# Mutations in an antibody Fv against an N-acetyltransferase

The target was an N-acetyltransferase from Anaerolineae bacterium.

Target sequence: MNFDANELEVINNTEAQRFEIHLGDDLAVLEYMNFGSNIAYTHTEVPPAYEGKGVGARLAHAALEYAKEQGLKVNPVCPYVKSYLRRHPEYESIIWGN

Starting Fv, numbered sequentially along each chain: VH: QVQLVQSGAEVKKPGSSVKVSCKASGGSISDYLISWVRQAPGQGLEWMGWILRSYGLANYAQKFQGRVIITADESSNTAYMELNSLKSEDTAVYYCAKSLRLEDPSGDSYYRLVLDIWGQGTMVTVSS VL: DIVLTQTPLSLPVSLGDQASISCRSSQSLPKNISNNRFHWYLQKPGQSPKLLIYKASNRFSGVPDRFSGSGSGTDFTLKISRVEAEDLGVYFCSQDRGLMSLTFGAGTKLELK

In silico complex, binder last:
């Protein structure tokens, strides 16, 4: 079975305050909270069957592009997003407290 | 080994304020997600808000927004909850509690409102 | 605005009985999300609440294996296979909405007949 996380749709569920990828009956999520001109990314959860397949990275990319588009500073409370930011220095200017 | 020790009981007049302290030992208060939860006599538990000092974040339950201020002081390793404009229905035991450190299947730590260590509670009585 | 409904509110038992406490959430969620949001606490008389079960089914450190949690979606259950005297008190379920909020059930008092 060929799985390509780059073809997955990332949905911003604003009512639930999370980015989502629907994976059959399961859900991969990146949760957020708005703090004025800042956005905190608080938790990333990927179903175990889909770990190591780029789903988390797909979520993080969508979340950081969203913050860029909205002019928000990012507070990376989530360790996954914090690690992603270390690997992607192109987002340095939007990290909260820079 | 982590402990949370709270300040003693208080009796307050309506319209006044109370500030309850919560001193941590066995770890740094700045690294904990500290919540405040209250329990009115004969009633259940009510979450009031949290602080995550190392990230400069605090969040409050909608019911308490505008009346509660949660802070933490790194030098004293102490969190505080201040409740303003007290009413008789604010009579309760106030608990501080920290969140359990959770790990996802990949081993990354994250925060949830899962309260593993609780202070002993502080009785606040609001009476005229 | 999550509402948690615990049943029963009072559960009289004899020592050695099995006990079962239910918690129903007003919010339906996908199973991998819902299970991560439910937790159980015990408050013994005169004490602070203590964590028993987190993420629906994980026993917290030091909790005896006679305690088990299960459920998904909107319906969650705490079971005690053989009630001991130290198990008496009030059991609270809780559901979080991540870091946005935390809701507790009204409690179930486990008491001797």
């Amino acid at each position: 079975m060929n799985f390509d996380a780059n073809e997955l749709e990332v949905i911003n569920n604003t009512e639930a305050q999370r980015f989502e990828i629907h994976l059959g009956d399961d859900l991969a999520v990146l949760e957020y909270m708005n703090f004025g001109s800042n956005i905190a990314y608080t938790h990333t959860e990927v179903p175990p069957a889909y770990e190591g397949k780029g789903v988390g990275a797909r979520l993080a990319h969508a979340a950081l592009e969203y913050a860029k588009e909205q002019g928000l500073k990012v507070n990376p409370v989530c360790p996954y997003v914090k690690s992603y930011l270390r690997r992607h220095p192109e987002y340095e200017s939007i990290i909260w407290g820079n | 080994q982590v402990q949370l020790v709270q300040s003693g009981a208080e009796v307050k007049k309506p319209g006044s304020s109370v500030k309850v302290s919560c001193k941590a030992s066995g770890g740094s208060i700045s690294d904990y997600l500290i919540s405040w939860v209250r329990q009115a006599p004969g009633q259940g538990l009510e979450w009031m808000g949290w602080i995550l000092r190392s990230y400069g974040l605090a969040n409050y339950a909608q019911k308490f927004q505008g009346r509660v201020i949660i802070t933490a002081d790194e030098s004293s390793n102490t969190a505080y909850m201040e409740l303003n404009s007290l009413k008789s229905e604010d009579t309760a035991v106030y608990y501080c509690a920290k969140s359990l450190r959770l790990e996802d299947p990949s081993g990354d730590s994250y925060y949830r409102l899962v309260l593993d260590i609780w202070g002993q509670g502080t009785m606040v009585t609001v009476s005229s | 605005d999550i509402v948690l409904t615990q049943t029963p509110l009072s559960l009289p038992v004899s020592l050695g009985d099995q006990a079962s406490i239910s918690c129903r959430s007003s919010q339906s969620l996908p199973k991998n999300i819902s299970n991560n949001r439910f937790h159980w606490y015990l408050q013994k008389p005169g004490q602070s609440p203590k964590l028993l079960i987190y993420k629906a089914s994980n026993r917290f450190s030091g909790v005896p294996d006679r305690f088990s949690g299960s459920g998904s979606g909107t319906d969650f259950t705490l079971k005690i296979s053989r009630v001991e005297a130290e198990d008496l008190g009030v059991y609270f379920c809780s559901q979080d909405r991540g870091l946005m909020s935390l809701t507790f059930g009204a409690g179930t008092k486990l008491e001797l007949k």

All structures and mutation effects were derived from computational predictions, and none was measured.

## Light L99F

Benchmarked against the starting design, which served as the reference, light L99F ranked lower for predicted binding. In CDR-L3, Leu99 lay against target Thr42. Phenylalanine kept that contact and reached target Val77, but heavy Tyr111 lost its own contact with that valine. The larger ring may have competed with the heavy chain for space.

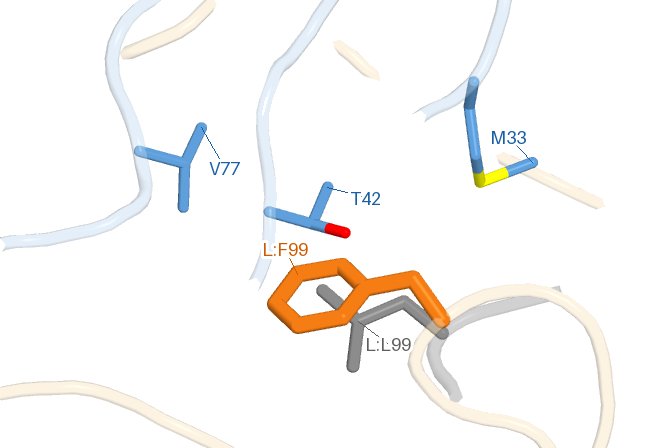
Light L99F, with the old side chain in gray, the new one in orange, and target Met33, Thr42 and Val77 in blue. The close-ups each come from a single predicted structure, whose polar contacts are dashed; the description keeps to bonds found in a majority of the models.

## Light I33D

With light I33D, engagement of the target was predicted to be impaired. This CDR-L1 position traded hydrophobic contact with target Val29 for a salt bridge to target Arg18. Hydrogen bonds from light Asn32 to the target Leu27 backbone and from light Asn36 to target Glu45 also disappeared, and the new charge pair apparently did not compensate.

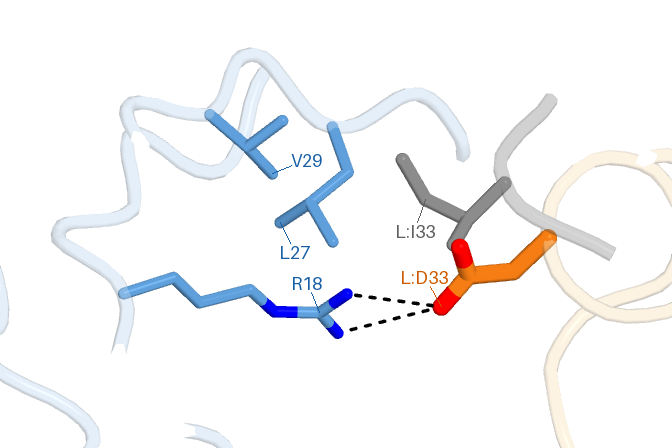
Light I33D with target Arg18, Leu27 and Val29.

## Heavy A58G

Heavy A58G was introduced into CDR-H2, and a large loss of predicted binding followed. Ala58 had only grazed target Phe35, yet the glycine design could not be placed reliably on the target. So slight a contact did not explain the loss, although added backbone flexibility might have contributed.

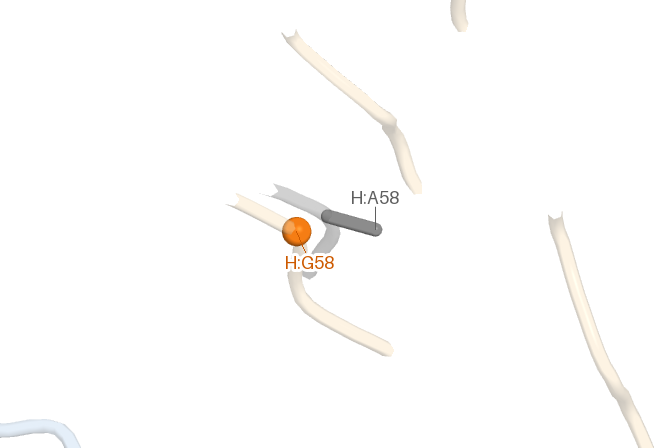
Close-up of heavy A58G.

## Heavy A58L

Compared with the reference, heavy A58L ranked lower for modelled binding. Leucine, like alanine, made only marginal contact with target Phe35. Heavy Leu57 gained contact with target Ala40, while heavy Tyr111 lost target Val77, suggesting that the extra bulk shifted the surrounding packing.

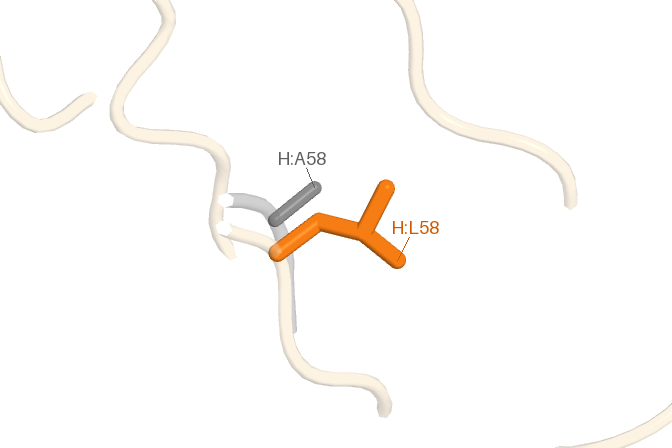
Close-up of heavy A58L.

## Heavy A58P

When the binder took on heavy A58P, its predicted engagement was severely impaired. No dependable binding arrangement emerged to compare with alanine's faint contact with target Phe35. Proline restricts the backbone and lacks an amide hydrogen. Together with the glycine and leucine results, this suggested that alanine supported the local shape of CDR-H2.

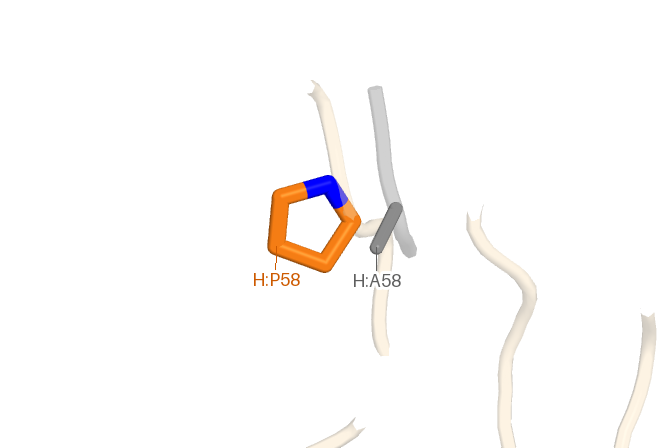
Close-up of heavy A58P.

## Heavy Y55G

The heavy Y55G mutation brought a large drop in predicted binding. In CDR-H2, Tyr55 had made a backbone hydrogen bond to target Asn75, rested against target Val77 and hydrogen-bonded to target Lys82. With glycine, the position of the Fv became uncertain, plausibly because the loop lost both ring packing and rigidity.

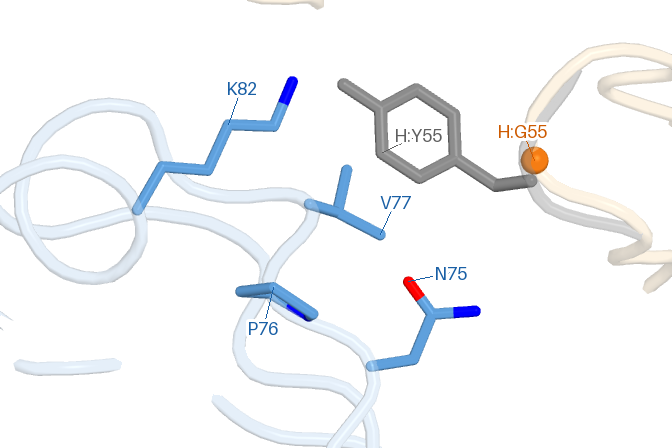
Heavy Y55G with target Asn75, Pro76, Val77 and Lys82.

## Heavy Y55H

Against the reference, heavy Y55H ranked higher for predicted binding. Histidine kept the backbone hydrogen bond to target Asn75 and the contact with target Val77. It gave up the bond to target Lys82 but also packed against target Asn75, so a compact polar ring appeared to suit the site. This design became the reference.

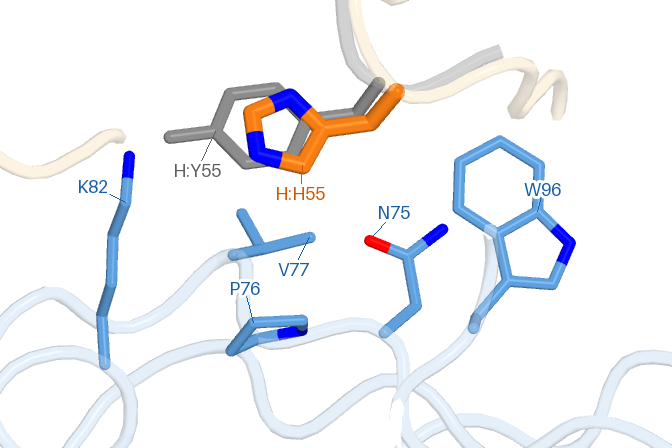
Heavy Y55H with target Asn75, Val77, Lys82 and Trp96.

## Heavy D104T

With heavy D104T, engagement was expected to be preserved. Asp104 in CDR-H3 had merely brushed target Pro79, and threonine made no persistent target contact. The negative charge seemed to contribute little here, and the mutation was not carried forward.

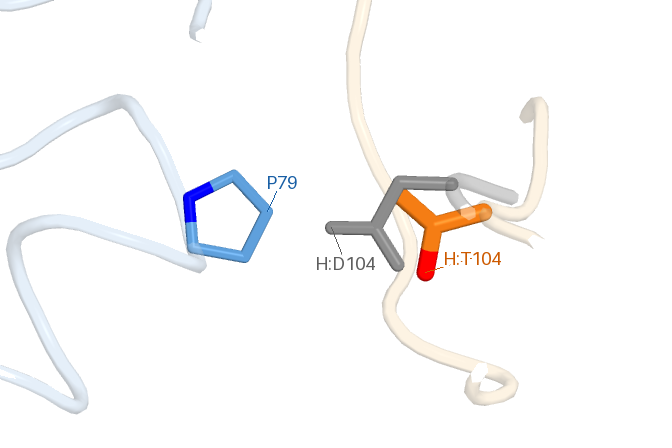
Heavy D104T with target Pro79.

## Light N36K

Light N36K was introduced into CDR-L1, with essentially no net effect on predicted binding. Asparagine's hydrogen bond to target Glu45 gave way to packing and a salt bridge with the same residue, and light Asn32 gained contact with target Asp26. The cost of desolvating and ordering lysine may have offset these gains. The reference kept asparagine.

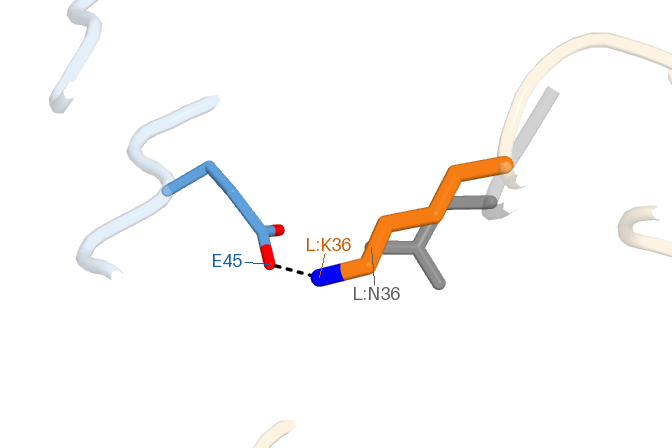
Light N36K with target Glu45.

## Heavy L52N

Benchmarked against the reference, heavy L52N ranked far lower for predicted binding. Leu52 in CDR-H2 had scarcely reached target Val77, but the asparagine design yielded no reliable complex. Direct contact did not account for this, and the hydrophobic leucine may instead have supported the loop.

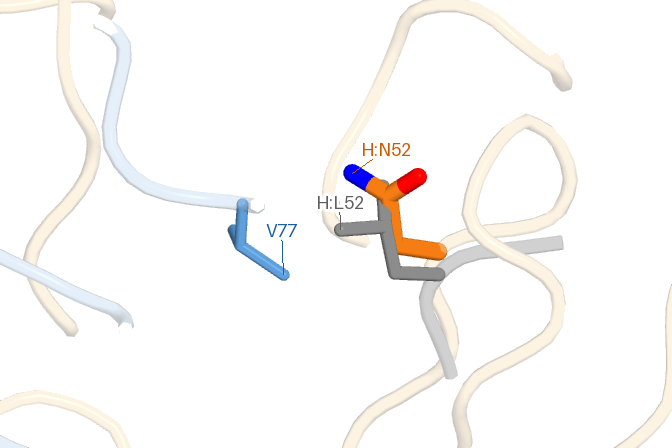
Heavy L52N with target Val77.

## Light L99I

When the binder carried light L99I, its modelled engagement was strongly impaired. Isoleucine retained leucine's contact with target Thr42 and added target Met33, but heavy Arg112 lost its salt bridge to target Glu31. As with phenylalanine, a local gain came with a loss in CDR-H3, suggesting that leucine's shape better accommodated that loop.

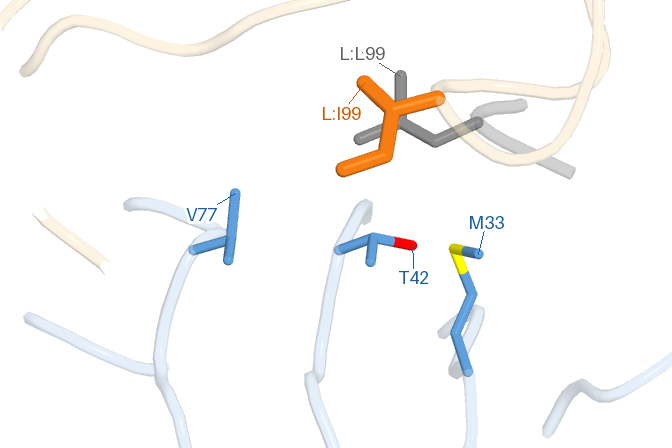
Light L99I with target Met33, Thr42 and Val77.

## Light R37Y

The light R37Y mutation enhanced predicted binding. In CDR-L1, Arg37 had formed a salt bridge to target Glu31 while lying close to the positive charge of target Arg18. Tyrosine only skimmed target Glu45, and light Ile33 lost contact with target Val29. Relief of charge repulsion may have outweighed the lost interactions. This design, retaining heavy Y55H, became the reference.

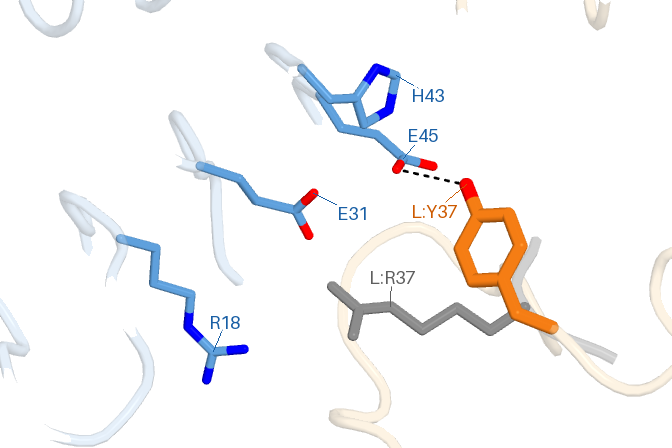
Light R37Y with target Arg18, Glu31, His43 and Glu45.

## Heavy L57H

Relative to the reference, heavy L57H ranked far lower for computed binding. Leu57 in CDR-H2 had packed against target Phe35, whereas the histidine design had no trustworthy placement. A polar ring was probably a poor substitute for an aliphatic side chain on this hydrophobic surface.

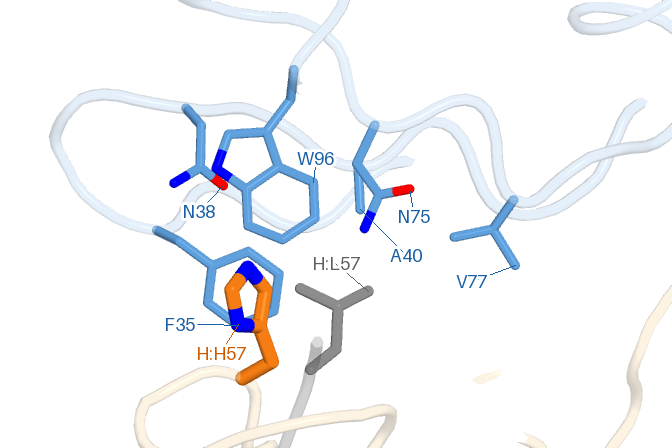
Heavy L57H with target residues including Phe35, Ala40 and Val77.

## Light Y37A

With light Y37A, engagement was predicted to be preserved. Tyrosine's glancing contact with target Glu45 disappeared and alanine found no stable partner, while light Ile33 regained target Val29. The tie suggested that the earlier gain owed more to removing arginine than to adding a ring. Tyrosine stayed in the reference.

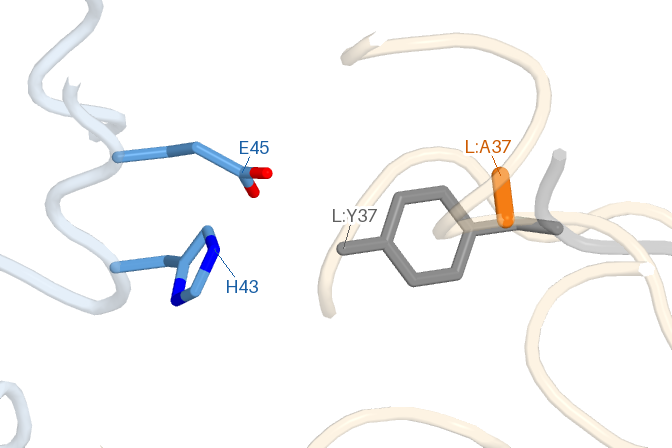
Light Y37A with target His43 and Glu45.

## Heavy P105S

Heavy P105S was introduced into CDR-H3, and predicted binding improved. Proline and serine each made only marginal contact with target Glu51, so the contacts at this position did not explain the gain. Releasing proline's backbone constraint may have let the loop settle more favorably. The mutation joined heavy Y55H and light R37Y in the reference.

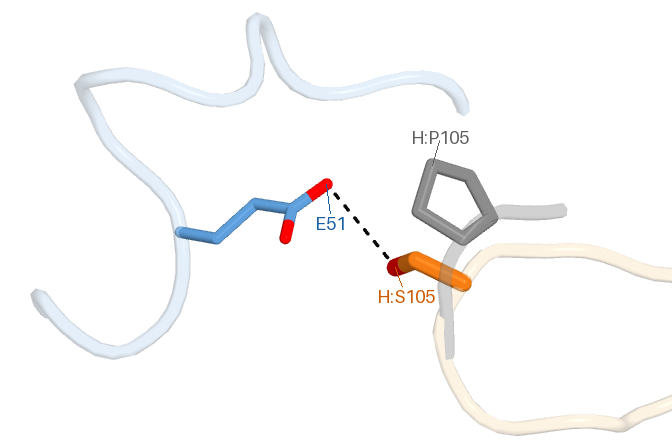
Heavy P105S with target Glu51.

## Heavy D108W

Against the updated reference, heavy D108W ranked about equally for predicted binding. Asp108 in CDR-H3 lay against target Pro79, and tryptophan extended the contact to target Tyr80 and Ser83. Heavy Ser106 also gained a hydrogen bond to target Glu51. However, light Pro30 lost target Leu27, and light Tyr37 lost a hydrogen bond to target Glu31 present in this reference. Gains and losses apparently cancelled, and aspartate was retained.

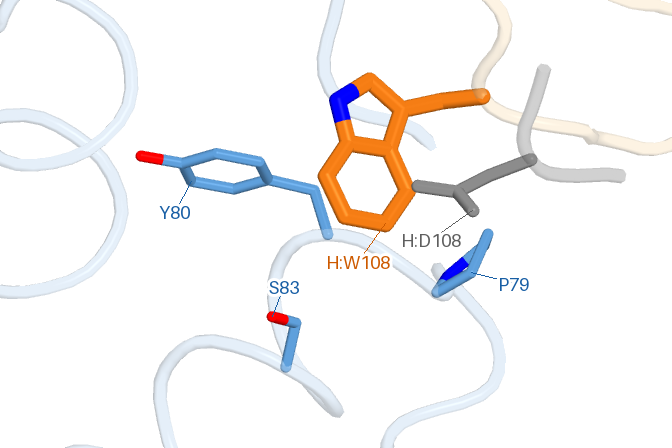
Heavy D108W with target Pro79, Tyr80 and Ser83.

## Light N32Y

When the binder took on light N32Y, its predicted engagement was largely unchanged. Asn32 in CDR-L1 had contacted target Asp26 and hydrogen-bonded to the target Leu27 backbone. Tyrosine packed against that leucine instead, while light Pro30 lost contact with it and light Tyr37 lost its bond to target Glu31. Aromatic packing may have balanced these losses. The mutation was not adopted.

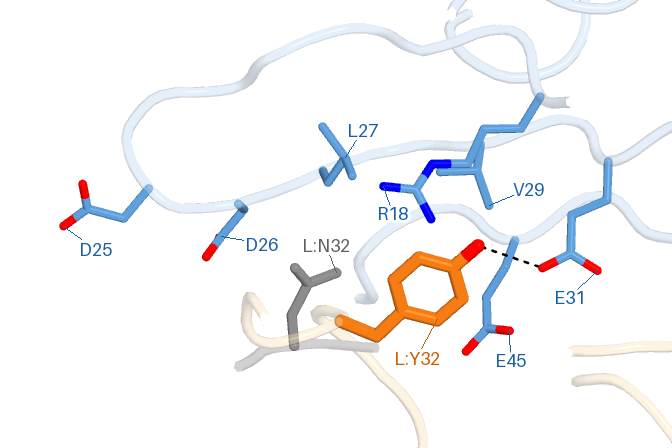
Light N32Y with target residues including Asp26, Leu27 and Glu31.

## Heavy Y55H/P105S with light R37Y

The best design combined heavy Y55H/P105S with light R37Y. It ranked far above the start for predicted binding, and its interface was modelled with confidence.

Final sequence: VH: QVQLVQSGAEVKKPGSSVKVSCKASGGSISDYLISWVRQAPGQGLEWMGWILRSHGLANYAQKFQGRVIITADESSNTAYMELNSLKSEDTAVYYCAKSLRLEDSSGDSYYRLVLDIWGQGTMVTVSS VL: DIVLTQTPLSLPVSLGDQASISCRSSQSLPKNISNNYFHWYLQKPGQSPKLLIYKASNRFSGVPDRFSGSGSGTDFTLKISRVEAEDLGVYFCSQDRGLMSLTFGAGTKLELK

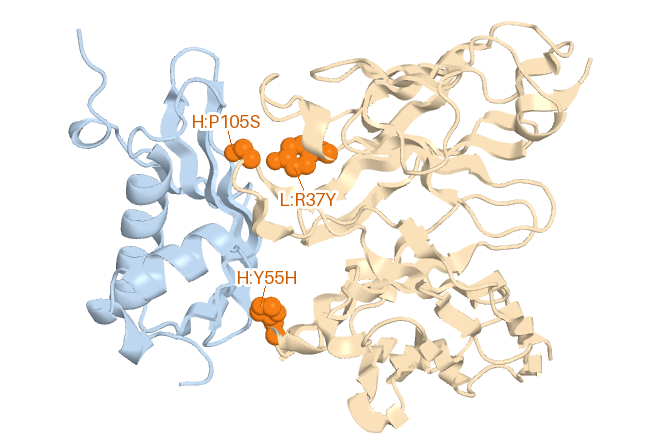
The final complex, with the target in pale blue, the binder in pale orange, and heavy Y55H/P105S and light R37Y as orange spheres.

The predictions favored a binder that covered the target's hydrophobic residues. Heavy Trp50, heavy Asn59 and light Met100 met target Met33, and the aliphatic heavy Leu57 met target Phe35. Heavy Tyr111 lay against target Val77, and heavy Asp108 and Tyr110 against target Pro79. Heavy position 55 favored a ring, preferably histidine, beside target Asn75 and Val77, and light position 99 favored leucine against target Thr42.

Polar contacts included the salt bridge from heavy Arg112 to target Glu31 and the bond from light Asn32 to the target Leu27 backbone, although tyrosine was tolerated in place of that asparagine. The predictions also preferred an uncharged residue at light position 37, isoleucine over aspartate at light position 33, and serine over proline at heavy position 105.

They disfavored removing the ring at heavy position 55, placing polar residues at heavy positions 52 and 57, and replacing heavy Ala58. Added bulk or a new salt bridge brought no predicted advantage when existing contacts were lost elsewhere.